# Designing a nanobody against ribosomal protein uL24

The target is large ribosomal subunit protein uL24 from Planctomycetota.

Target sequence: MNFRINDEVIVISGASKGHQGKIIKIDRDAKKVIVEGAAKVWKHVRQSQKNPQGGRLSKEMPISASNVMIVDPSTGKPSRIGLRFLQDGSKERFAKQSGTSLGQVSPAKSSRAAK

Starting nanobody, numbered sequentially: QVQLVESGGGSVQAGGSLRLSCAASGRTSSIISMAWFRQAPGKERENVAVIIIATGGAYYAESVKGRFTISRDNAKNTVYLQMNSLKPEDTAVYYCAAVVFIDLADGSFSDEQYWGQGTQVTVSS

All structures here are computed, and each reported effect rests on a model's assessment of the interface, not on measurement.

## Nonpolar contacts in CDR1 and CDR3

Round 1 makes the CDR1 mutation I32→F, and predicted affinity decreases sharply. The isoleucine lies against target I10, Q20, V71 and P78, whereas the variant cannot be placed reliably on the target. A rigid aromatic ring is probably too bulky for this site.

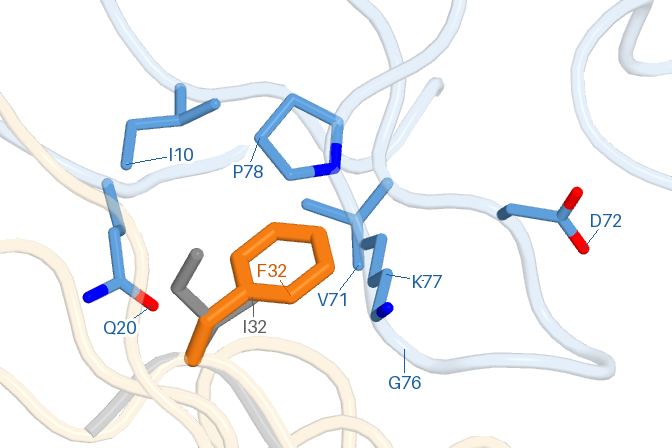
I32→F overlaid on the parent pose near target I10, Q20, V71 and P78, with the old side chain gray, the new one orange and target residues blue. The close-ups each come from a single predicted structure, whose polar contacts are dashed; the discussion ignores those that don't recur across predictions.

In round 2, V99→A in CDR3 brings a large predicted loss. Valine rests on target G76 and K77, and with alanine no dependable binding pose emerges. Trimming the side chain may leave a gap.

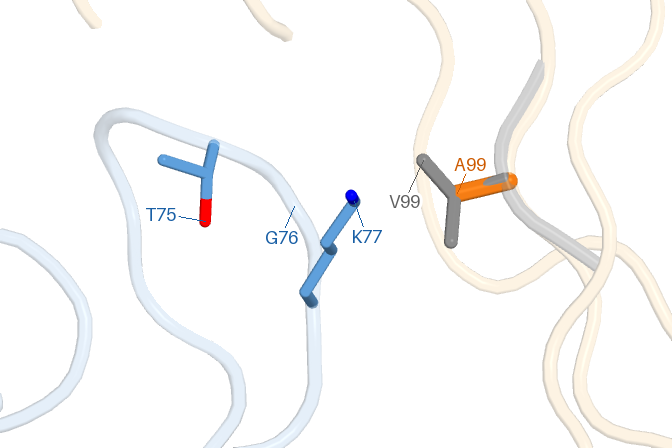
V99→A overlaid on the parent pose, beside target T75, G76 and K77.

Round 3 combines S30→T in CDR1 with F101→Y and S108→N in CDR3, and predicted affinity falls steeply. In the parent sequence, S30 has no consistent contact, S108 hydrogen-bonds through its backbone to target K17, and F101 covers target I10, I12, K17 and G18. The variant's pose is uncertain. Tyrosine's hydroxyl may suit that largely nonpolar patch poorly, but no mutation is tested alone.

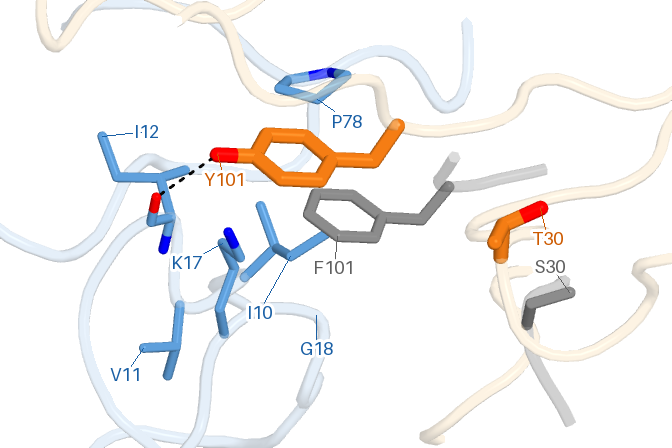
F101→Y and S30→T, with target I10, I12, K17 and G18.

## Around target K77 and P78

Round 4 tries D111→I in CDR3, and predicted affinity increases. Aspartate touches target K77 and P78 without forming a salt bridge. Isoleucine keeps the P78 contact, and binder Q113 gains a hydrogen bond to K77. A nonpolar side chain plausibly suits the proline ring better than a carboxylate does. The mutation joins the parent sequence.

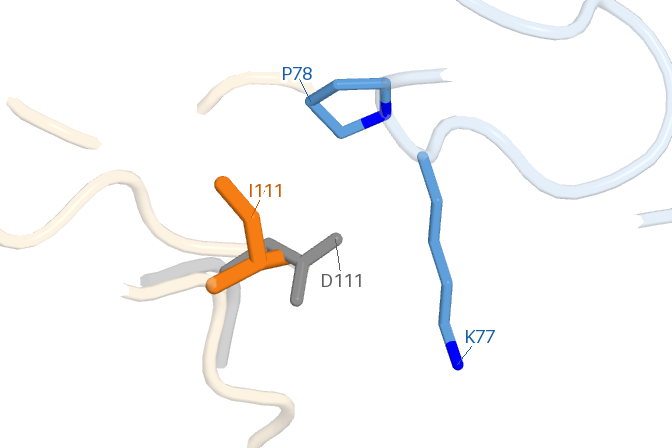
D111→I beside target K77 and P78.

Round 5 pairs I52→L in CDR2 with I111→F and Q113→E in CDR3, leaving predicted affinity essentially unchanged. Leucine keeps isoleucine's contacts with target E8 and V71. Phenylalanine reaches beyond target P78 to I10 and M69, glutamate turns the hydrogen bond with target K77 into a salt bridge, and binder V50 now meets target T75. These added contacts do not explain the flat result, and the mutations are not kept.

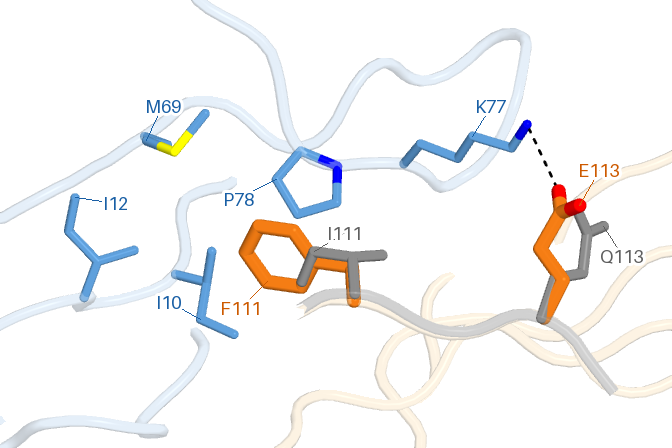
I111→F and Q113→E, with target I10, M69, K77 and P78.

Round 6 introduces V99→Q, at a large predicted loss. Valine now leans on target K77, while the glutamine variant has no convincing pose. Since smaller alanine and longer, polar glutamine both fare badly, the site seems to need valine's compact, branched shape.

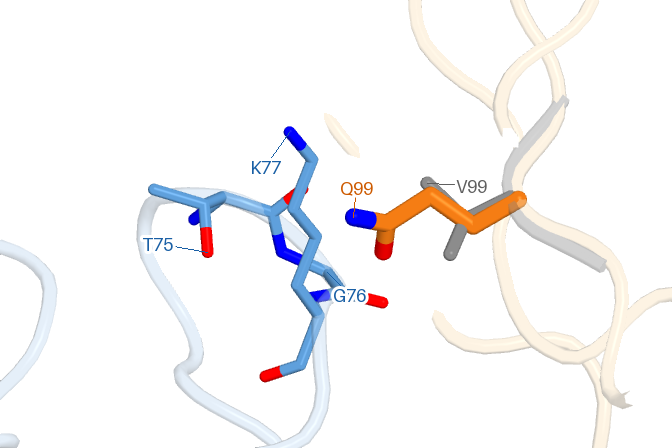
V99→Q overlaid on the parent pose, near target T75, G76 and K77.

## The hydrophobic surface and its rim

With I52→T, S108→L and F109→T in round 7, predicted affinity drops sharply. In the parent sequence, I52 contacts target E8 and V71, the S108 backbone bonds to target K17, and F109 in CDR3 sits on target I12. The model cannot place the variant with confidence. The threonines remove nonpolar surface, a plausible cause, though this round cannot separate the mutations.

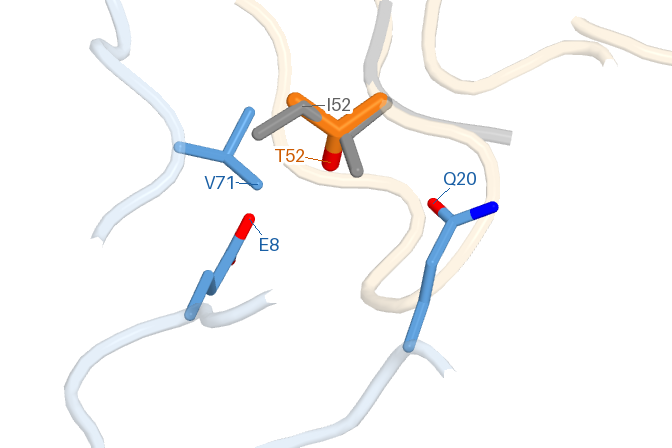
I52→T overlaid on the parent pose, with target E8, Q20 and V71.

Round 8 makes F109→W, for a predicted gain. Where the phenylalanine of the parent sequence contacts only target I12, tryptophan spans I12, M69 and P78. Its larger ring system probably covers this hydrophobic surface more fully, and it is carried forward.

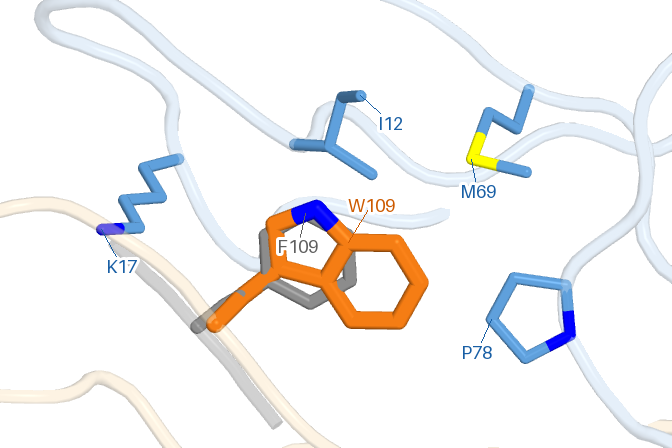
F109→W among target I12, K17, M69 and P78.

In round 9, S33→T in CDR1, V50→A in CDR2 and D103→G in CDR3 together give a large predicted loss. S33 hydrogen-bonds to the backbone of target G76, V50 only grazes target P73 through G76, and D103 forms a salt bridge with target K17. No reliable pose remains. Glycine necessarily forfeits the salt bridge and threonine may crowd G76, but their shares of the loss are unknown.

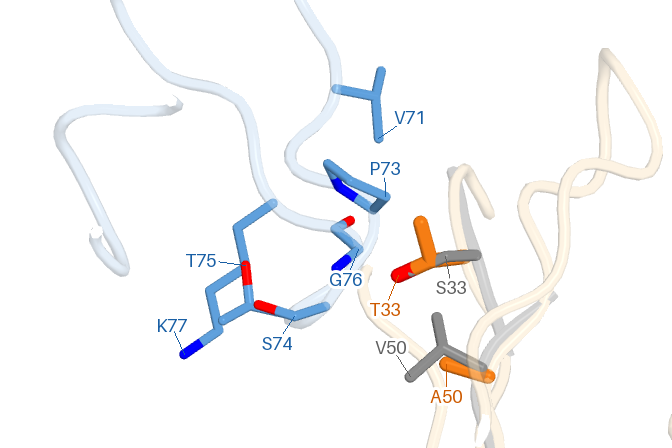
S33→T and V50→A overlaid on the parent pose, along target P73 through G76.

Round 10 brings A54→S in CDR2 with L104→N and I111→Y in CDR3, and predicted affinity increases. Position 54 still touches target Q20, position 104 still lacks a lasting contact, and tyrosine lies against target K77 and P78, as isoleucine does by this stage. Aromatic rings often pack well on proline and lysine, but the unchanged partners do not reveal which mutation helps. All three enter the parent sequence.

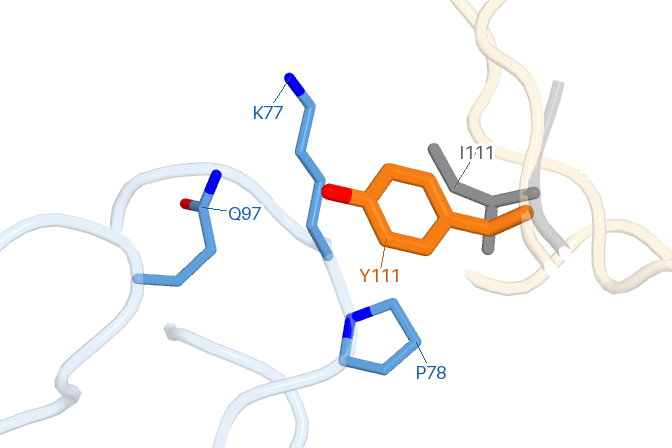
I111→Y with target K77, P78 and Q97.

Round 11 tests W109→T alone, and the predicted loss is large. Tryptophan bridges target I12, M69 and P78, whereas the threonine variant's placement is doubtful. Together with round 8, this suggests that the position depends on a broad nonpolar side chain.

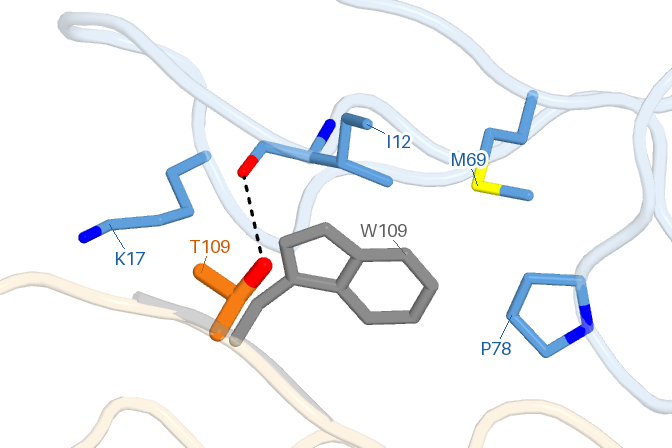
W109→T near target I12, M69 and P78.

## Across CDR2 and CDR3

In round 12, A58→P in CDR2 leaves predicted affinity about level. Neither residue makes steady contact with the target. Nearby, binder S54 gains a hydrogen bond to target E8 while binder T55 stops packing against it, shifts that may offset each other. The parent sequence keeps alanine.

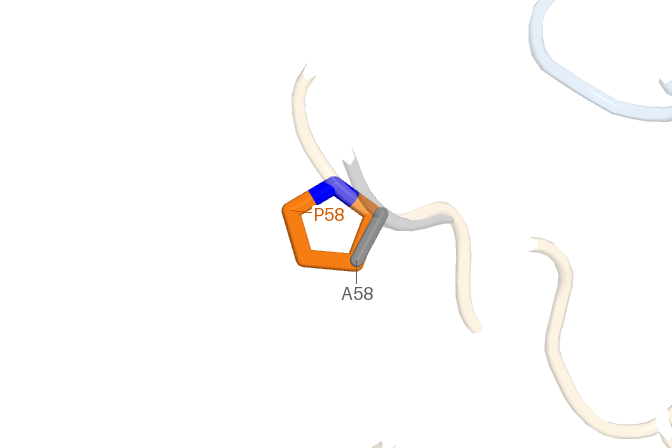
A58→P, with no target residue close enough to be drawn.

Round 13 combines W109→D, Y111→S and Q113→A, and predicted affinity decreases greatly. The original side chains cover target I12, M69, K77 and P78, with Q113 hydrogen-bonding to K77. The variant lacks a trustworthy pose. Losing W109 could be enough, as round 11 shows, so little can be concluded about the other positions.

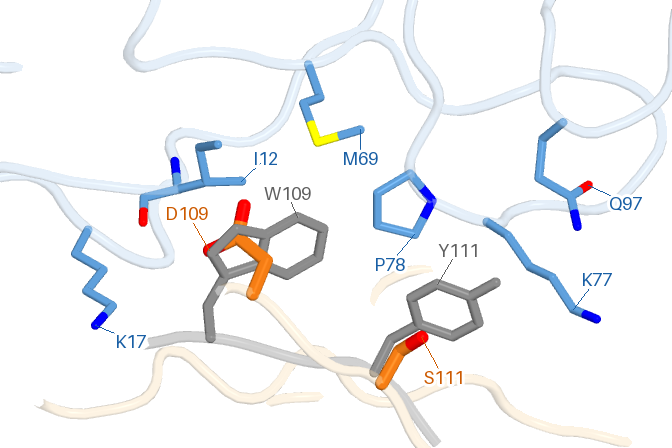
W109→D and Y111→S overlaid on the parent pose, with target I12, M69, K77 and P78.

A large predicted loss follows V50→Q, T55→R and Y59→N, all in CDR2, in round 14. V50 skims the target's surface around S74, T55 hydrogen-bonds to target E8 and touches K22, and Y59 rests on target P73 and S74. The variant's position is unresolved. Arginine could pair with E8 but might be repelled by K22, and asparagine gives up the ring against P73. The cause is not isolated.

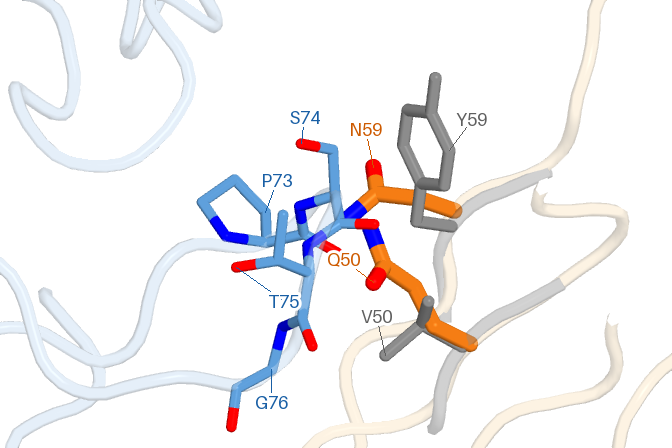
V50→Q and Y59→N overlaid on the parent pose, beside target P73 through G76.

Round 15 makes A105→S in CDR3, with no appreciable change in predicted affinity. Neither side chain engages the target consistently, so the added hydroxyl probably has little to act on. It is not retained.

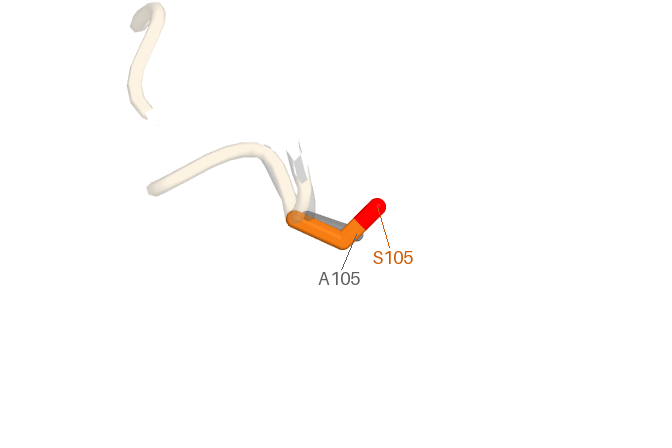
A105→S, with no target residue near enough to show.

In round 16, G107→R in CDR3 is likewise neutral for predicted affinity. Both residues hydrogen-bond to target K17 through their backbone, which likely explains why such a different side chain is tolerated. The parent sequence keeps glycine.

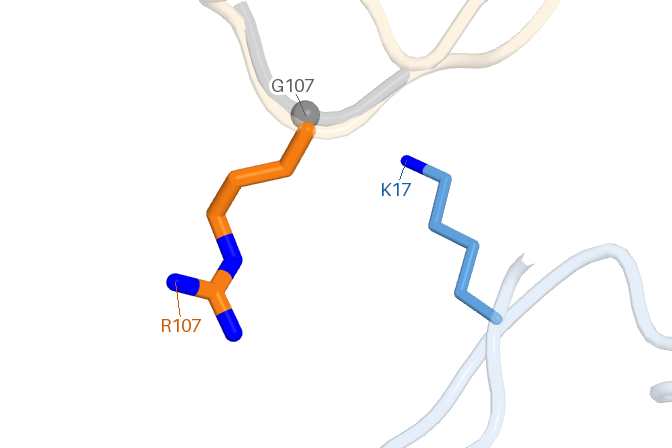
G107→R beside target K17.

## What the target favors

The best design is the parent sequence from round 10. It carries A54→S, L104→N, F109→W and D111→Y, with a confidently modelled interface and a large predicted gain over the start.

Final nanobody: QVQLVESGGGSVQAGGSLRLSCAASGRTSSIISMAWFRQAPGKERENVAVIIISTGGAYYAESVKGRFTISRDNAKNTVYLQMNSLKPEDTAVYYCAAVVFIDNADGSWSYEQYWGQGTQVTVSS

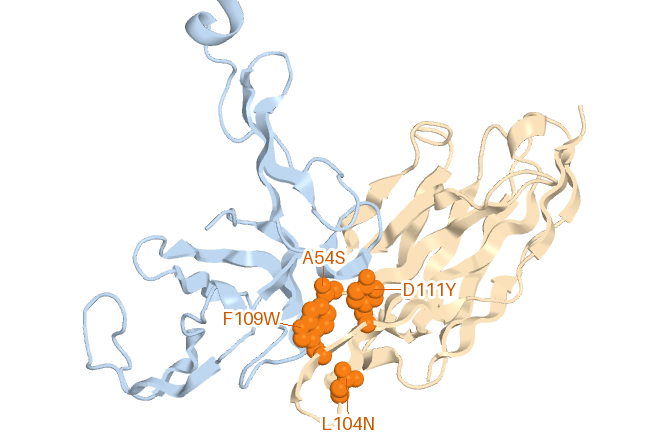
The final complex, with the target pale blue, the binder pale orange and side chains that differ from the start as orange spheres.

The predictions favor covering the target's nonpolar surface at I10, I12, M69, V71 and P78. Single mutations give the firmest guidance: binder position 109 prefers a large aromatic, 111 prefers isoleucine to aspartate, and I32 and V99 appear to need their branched aliphatic shapes. Y111, F101, I52 and Y59 add further packing, though they are tested only in combinations.

The modelled polar contacts are also worth preserving. Binder D103 and the backbone at 107 and 108 hold target K17, while binder I31, S33, N47, T55 and Q113 hydrogen-bond to target Q20, G76, S74, E8 and K77, respectively. Binder positions 58, 105 and 107 tolerate the substitutions tried, without predicted benefit. The predictions argue against an aromatic ring at 32, a smaller or a longer polar residue at 99, and a small polar residue at 109.